Biochemist: What are we starting from?

Structural biologist: The target is a DUF1653 domain-containing protein from Acetobacter: MSPAQERQQHICAAYRAAQNAIPMFVVYRPITSDHPGKWVARMHLTEPNAATDLLIEADTLVGIRTQLPPEAVNIGRYFYDNPVIEEVCL

The binder is an antibody Fv: VH: QVQLVQSGAEVKKPGSSVKVSCKASGGTIRALTFSWVRQAPGQGLEWMGWIIVNKSQTNYAQKFQGRVIITADESSNTAYMELNSLKSEDTAVYYCAKMYFQVFDSGGGTITVALDIWGQGTMVTVSS VL: DIVLTQTPLSLPVSLGDQASISCRSSQSLLDSNGYSSLHWYLQKPGQSPKLLIYKVSNRASGVPDRFSGSGSGTDFTLKISRVEAEDLGVYFCSQSSPRLKMTFGAGTKLELK

Every structure and binding effect here is computed, not measured. Numbering is sequential along each chain, and residues without a VH or VL label are the target's.

Biochemist: How does the Fv sit?

Structural biologist: CDR-H3 lies across the target's strands, with VH Phe101, Val103 and Ile111 against Met24, Val26, His44, Ile75, Ile85 and Leu90. CDR-H2 gathers around Leu90 and Ile22, while VL reaches the loops bearing Glu47 and Tyr80.

Biochemist: With that as the reference, what do VH N54P and VL Y54F do?

Structural biologist: VH Asn54, in CDR-H2, touches Val73 and hydrogen-bonds to the Leu90 backbone; framework VL Tyr54 rests on Tyr78. The pair ranks lower. Proline keeps Val73 but cannot donate that bond, and phenylalanine loses Tyr78, so either could be responsible.

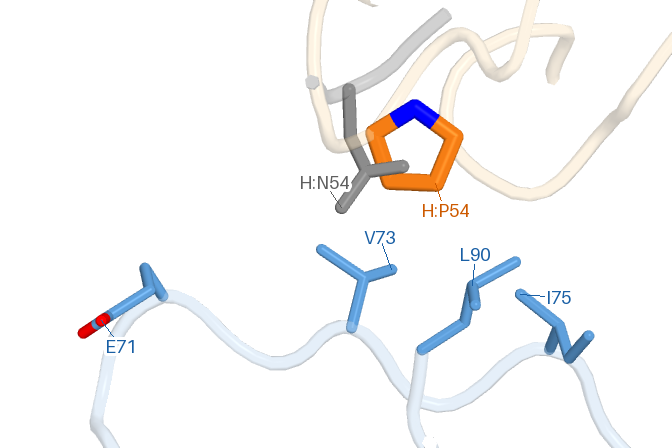
VH N54P near Val73 and Leu90, with the old side chain gray, the new one orange and target residues blue. Only one of the repeated predictions is pictured each time, with dashes for its possible hydrogen bonds; the discussion ignores those that don't recur across predictions.

Biochemist: What about VH S106E with VL P98G?

Structural biologist: VH Ser106, in CDR-H3, has no steady contact, and VL Pro98, in CDR-L3, grazes Glu47. The ranking hardly moves. Neither replacement adds a contact, suggesting both positions are peripheral.

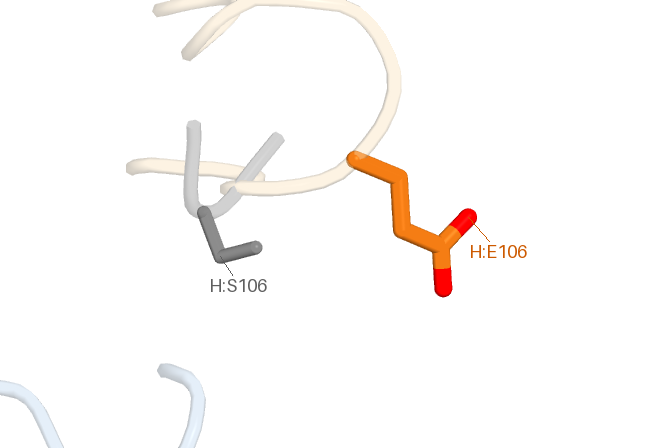
VH S106E, with the old binder laid onto the new pose and no target residue close enough to draw.

Biochemist: And VH I52D with VH I111M?

Structural biologist: VH Ile52 packs against Leu90; VH Ile111 lies on Met24 and His44, its backbone bonding to Asn49. This step is predicted to weaken binding greatly. No reliable pose emerges. Putting a charge against Leu90 may be costly, but methionine could contribute too.

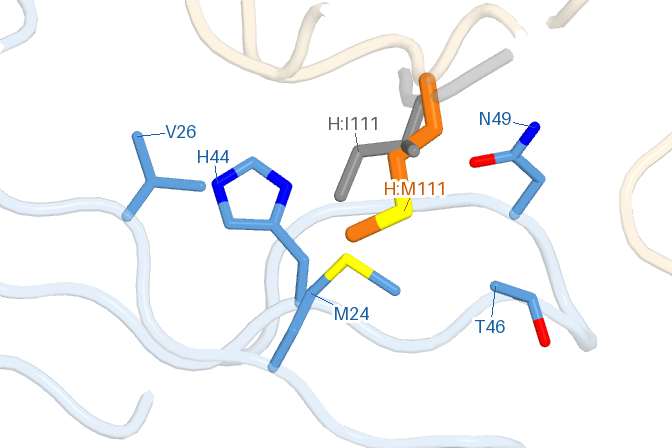
VH I111M, laid onto the earlier design's pose, near Met24, His44 and Asn49.

Biochemist: How do VL S61D and R99K fare?

Structural biologist: VL Ser61, in CDR-L2, touches Tyr80, and VL Arg99, in CDR-L3, touches Glu47. They come out level with the reference. Aspartate adds a hydrogen bond to Tyr80 without evident benefit, and lysine keeps a positive charge beside Glu47.

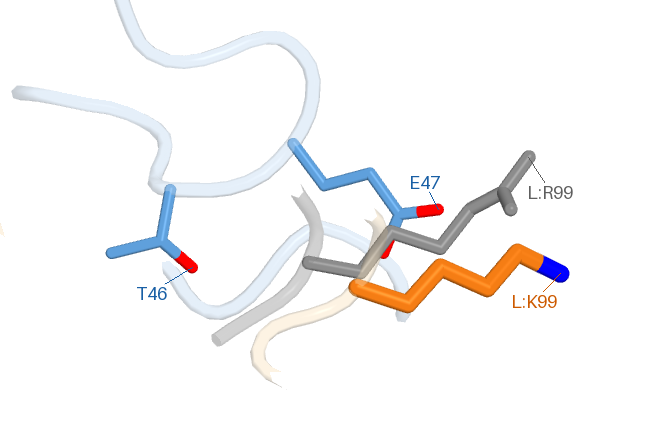
VL R99K beside Thr46 and Glu47.

Biochemist: Suppose we take VH G107N and I111L?

Structural biologist: VH Gly107 has no steady partner, while VH Ile111 covers Met24 and His44. The variant comes out behind in the prediction. Leucine keeps the old contacts and adds Thr46, asparagine brushes Asp34 and Arg42, and CDR-H3 gains backbone bonds to Asn82 and Tyr28. The contacts don't explain the drop.

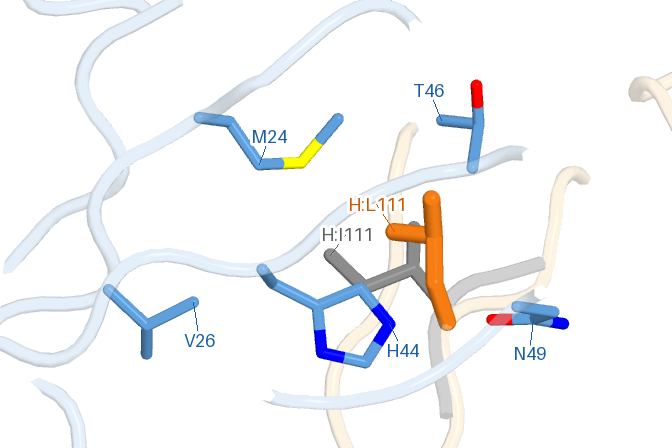
VH I111L among Met24, His44, Thr46 and Asn49.

Biochemist: What happens with VH I52L and I111P?

Structural biologist: These replace the isoleucines on Leu90 and on Met24 and His44. Together they rank lower. Yet the contacts survive, and leucine also reaches Ile22. Isoleucine's particular shape may matter at one site or both.

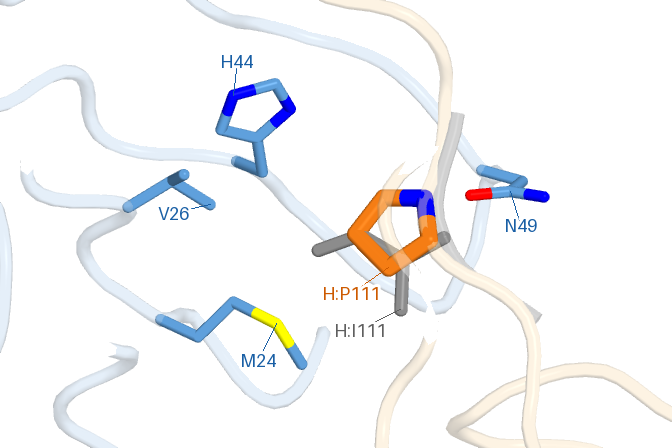
VH I111P near Met24, His44 and Asn49.

Biochemist: And VH D105F plus VL R99H?

Structural biologist: VH Asp105 skims Tyr28, and VL Arg99 lies against Glu47. Predicted binding is essentially unchanged. Phenylalanine settles on Asn82 and Val84, and histidine stays on Glu47, so both sites seem tolerant.

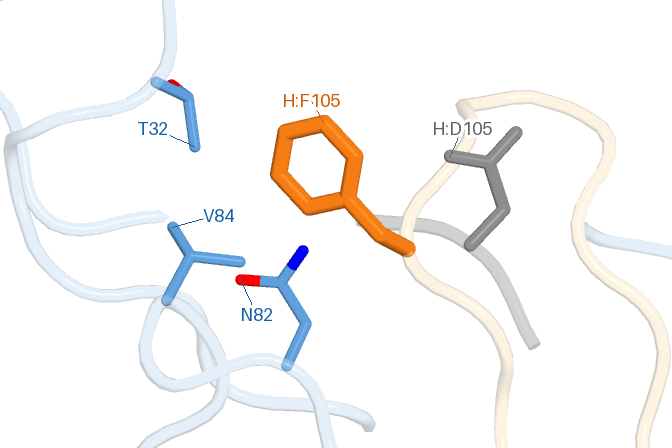
VH D105F near Asn82 and Val84.

Biochemist: What of VH Y100K and T110H?

Structural biologist: In CDR-H3, VH Tyr100 meets Tyr78 and VH Thr110 meets Asn49. The result ranks about the same. Lysine still lies along Tyr78, and histidine hydrogen-bonds to Asn49. Other new bonds to those residues may be offset by VH Gly109 losing its backbone bond to His44.

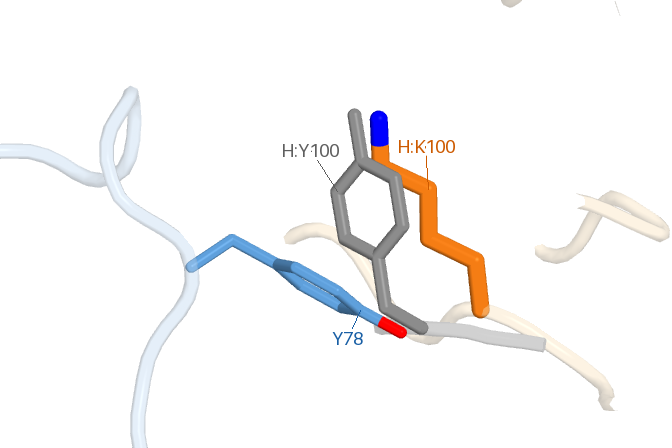
VH Y100K beside Tyr78.

Biochemist: How about VH I52Y with K55M?

Structural biologist: Both old residues pack on Leu90, and VH Lys55 also hydrogen-bonds to Tyr15 and Gln19. This pair falls far behind in the prediction. Tyrosine bonds to Tyr15 and the Leu90 backbone, but methionine cannot replace lysine's bonds and moves onto Tyr15, Arg16 and Pro23. VH Asn54 leaves Val73. Extra bulk, the lost amine or both may displace CDR-H2.

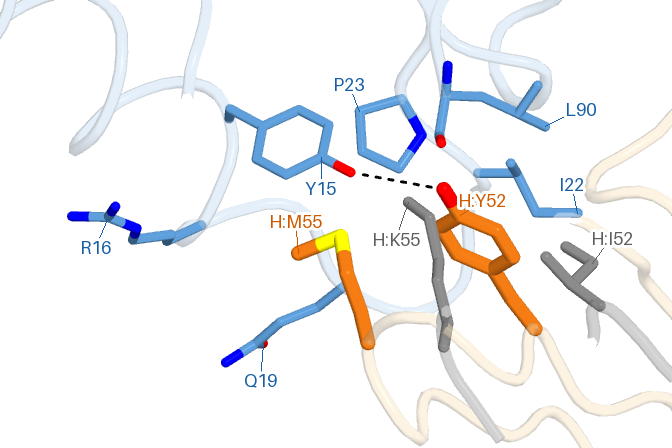
VH K55M and I52Y among Tyr15, Gln19, Ile22 and Leu90.

Biochemist: And VH Q57N with VL R99E?

Structural biologist: VH Gln57, in CDR-H2, brushes Gln19 and Ile22; VL Arg99 sits against Glu47. The changes are predicted to weaken binding. The shorter asparagine loses touch, and glutamate puts a negative charge beside Glu47. Repulsion is plausible, since variants with lysine or histidine there hold level.

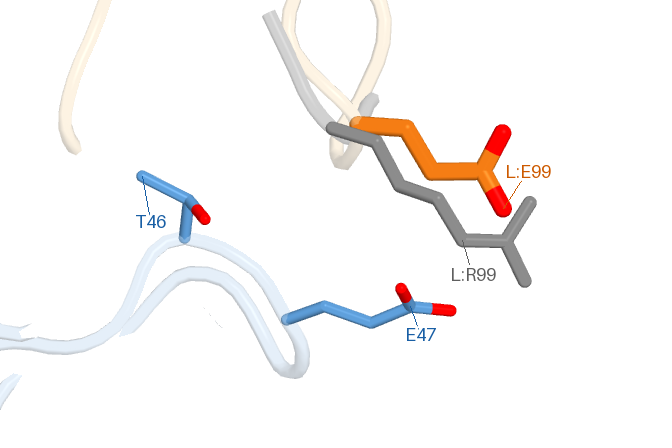
VL R99E near Thr46 and Glu47.

Biochemist: What do VH R30Y and VL Y54D give?

Structural biologist: VH Arg30, in CDR-H1, rests on Val73, and VL Tyr54 on Tyr78. The prediction shows no real difference. Tyrosine keeps Val73, while aspartate scarcely reaches Tyr78. New CDR-H3 contacts with Arg42, Arg77 and Tyr78 may compensate, but a ring at VL position 54 looks dispensable.

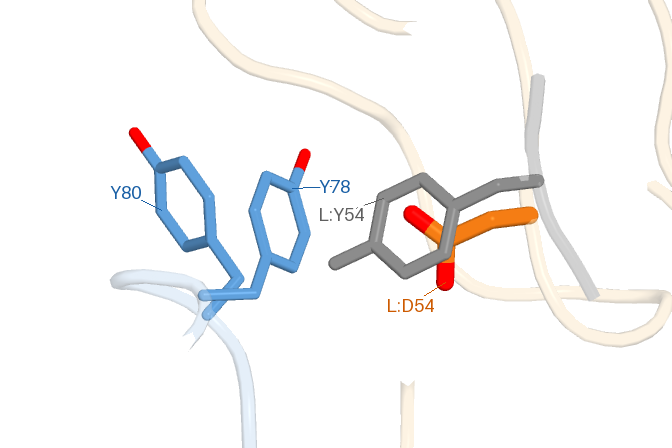
VL Y54D near Tyr78 and Tyr80.

Biochemist: What about VH N54H and A114L?

Structural biologist: VH Asn54 touches Val73 and bonds to the Leu90 backbone; VH Ala114, in CDR-H3, makes no lasting contact. The pair ranks higher and becomes the reference. Histidine keeps both interactions and adds packing on Leu90, while leucine reaches Tyr78. Either may help by covering more nonpolar surface.

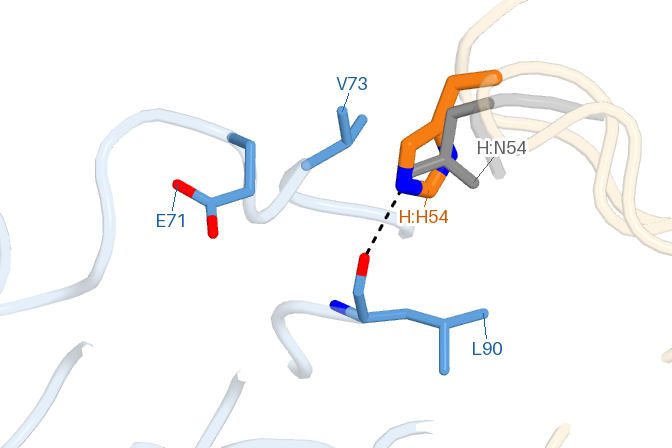
VH N54H beside Val73 and Leu90.

Biochemist: From there, what do VL R99K and L100I do?

Structural biologist: In this reference, VL Arg99 forms a salt bridge with Glu47, and VL Leu100 touches Thr46. The variant ranks alongside it. Both replacements keep the packing, but the salt bridge goes, so that bridge seems to add little.

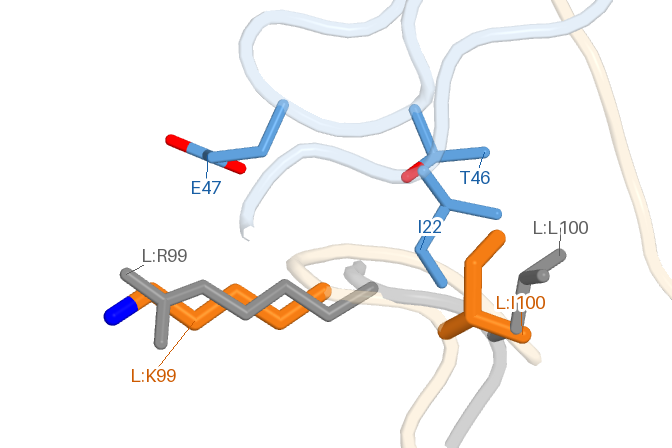
VL R99K and L100I near Ile22, Thr46 and Glu47.

Biochemist: And VH D105F with VL L100N?

Structural biologist: VH Asp105 grazes Tyr28 and Asn82, while VL Leu100 rests on Thr46. Predicted binding holds steady. Phenylalanine covers Tyr28, Asn82 and Val84, again without a net gain. Asparagine lets go of Thr46, but VL Pro98 and Arg99 move against it, perhaps filling in.

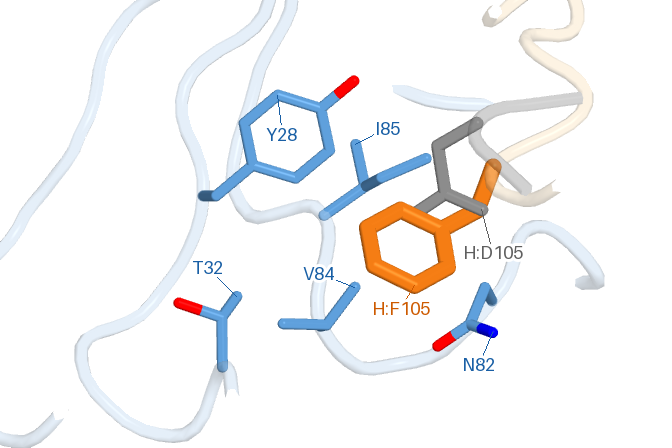
VH D105F near Tyr28, Asn82 and Val84.

Biochemist: How do VH T110Y and VL Y54M compare?

Structural biologist: VH Thr110 touches Asn49, and VL Tyr54 now only skims Tyr78 and Tyr80. They come out even with the reference. Tyrosine stays on Asn49, and methionine packs against both target rings. VH Gly109 loses its His44 bond, as in the VH T110H variant, so a neighboring ring may disturb it.

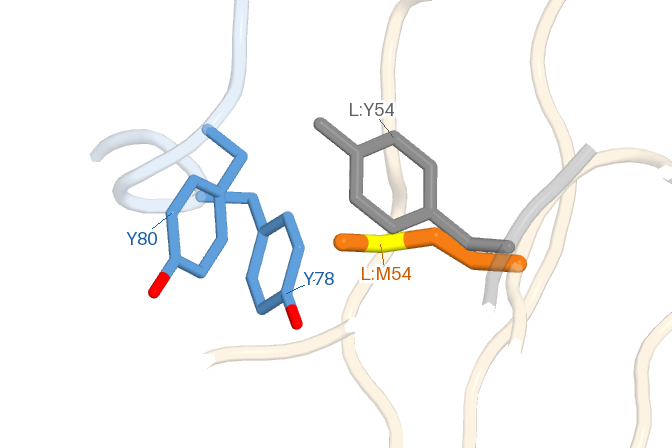
VL Y54M beside Tyr78 and Tyr80.

Biochemist: What about VH G107E and G108T?

Structural biologist: VH Gly107 is free of the target, and VH Gly108 brushes Ala50 and Ala51. The ranking stays much the same. Glutamate approaches the like-charged Asp34, and threonine finds no partner. New bonds from VH Gln102 to Asp81 and the VH Ser106 backbone to Tyr28 may balance that.

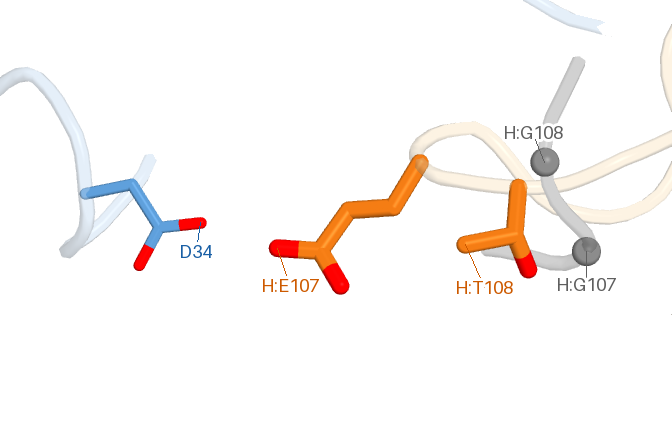
VH G107E and G108T near Asp34, with the old binder laid onto the new pose.

Biochemist: And VH K55R with Q102L?

Structural biologist: VH Lys55 bonds to Tyr15 and Gln19 and touches Leu90; VH Gln102, in CDR-H3, lies on Tyr78. This step comes out ahead in the prediction and becomes the reference. Arginine gives up Tyr15 but keeps Gln19 and Leu90, adding Ile22 and a bond to the Pro23 backbone. Leucine spans Tyr78 and Tyr80, although VL Ser61 loses some contact with Tyr80. Arginine's extra hydrogen-bond donors and leucine's fit against the rings could each help.

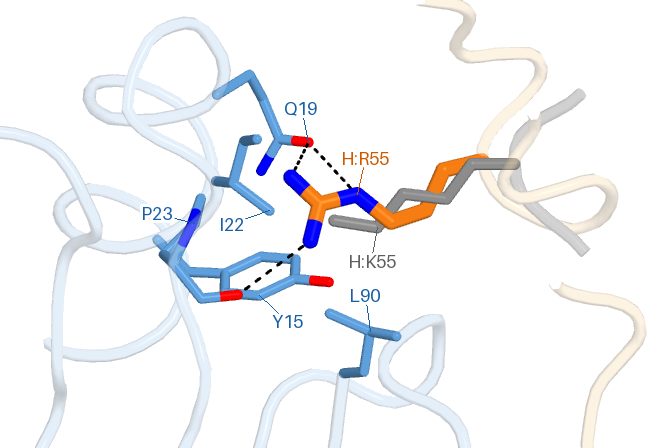
VH K55R among Tyr15, Gln19, Ile22, Pro23 and Leu90.

Biochemist: Which design is best overall?

Structural biologist: That one, carrying VH N54H, K55R, Q102L and A114L. It ranks far higher than the start, with a confidently predicted interface: VH: QVQLVQSGAEVKKPGSSVKVSCKASGGTIRALTFSWVRQAPGQGLEWMGWIIVHRSQTNYAQKFQGRVIITADESSNTAYMELNSLKSEDTAVYYCAKMYFLVFDSGGGTITVLLDIWGQGTMVTVSS VL: DIVLTQTPLSLPVSLGDQASISCRSSQSLLDSNGYSSLHWYLQKPGQSPKLLIYKVSNRASGVPDRFSGSGSGTDFTLKISRVEAEDLGVYFCSQSSPRLKMTFGAGTKLELK

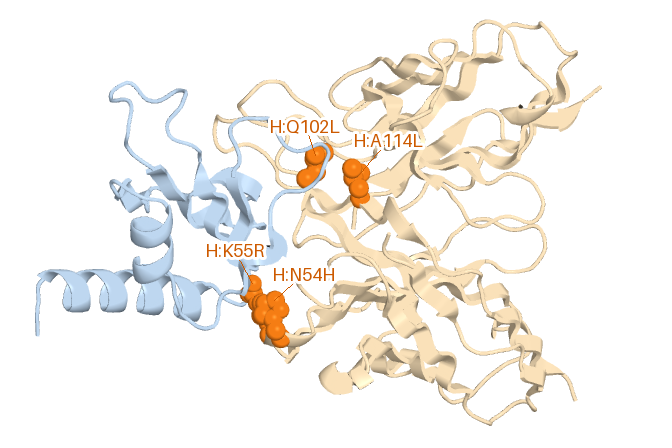
The final complex, with the target pale blue, the binder pale orange and side chains differing from the start as orange spheres.

Biochemist: So what does this target want?

Structural biologist: The predictions favor a hydrophobic center: VH Phe101 on Ile75 and Leu90, VH Val103 on Val26 and Ile85, and VH Ile111 on Met24 and His44, with CDR-H3 backbone bonds to Asn49, Asp81 and Asn82. Around Leu90, they favor VH Ile52 beside side chains that both pack and donate hydrogen bonds, like VH His54 and Arg55. The Tyr78 and Tyr80 patch suits VH Leu102 and Leu114. Changes always come in pairs, so individual credit remains an inference.

Variants that replace VH Ile52 or Ile111, remove the donors at VH 54 or 55, or put an acid at VL 99 beside Glu47 all rank lower, so those changes look best avoided. VH 105 and 110 tolerate rings, but with no predicted gain.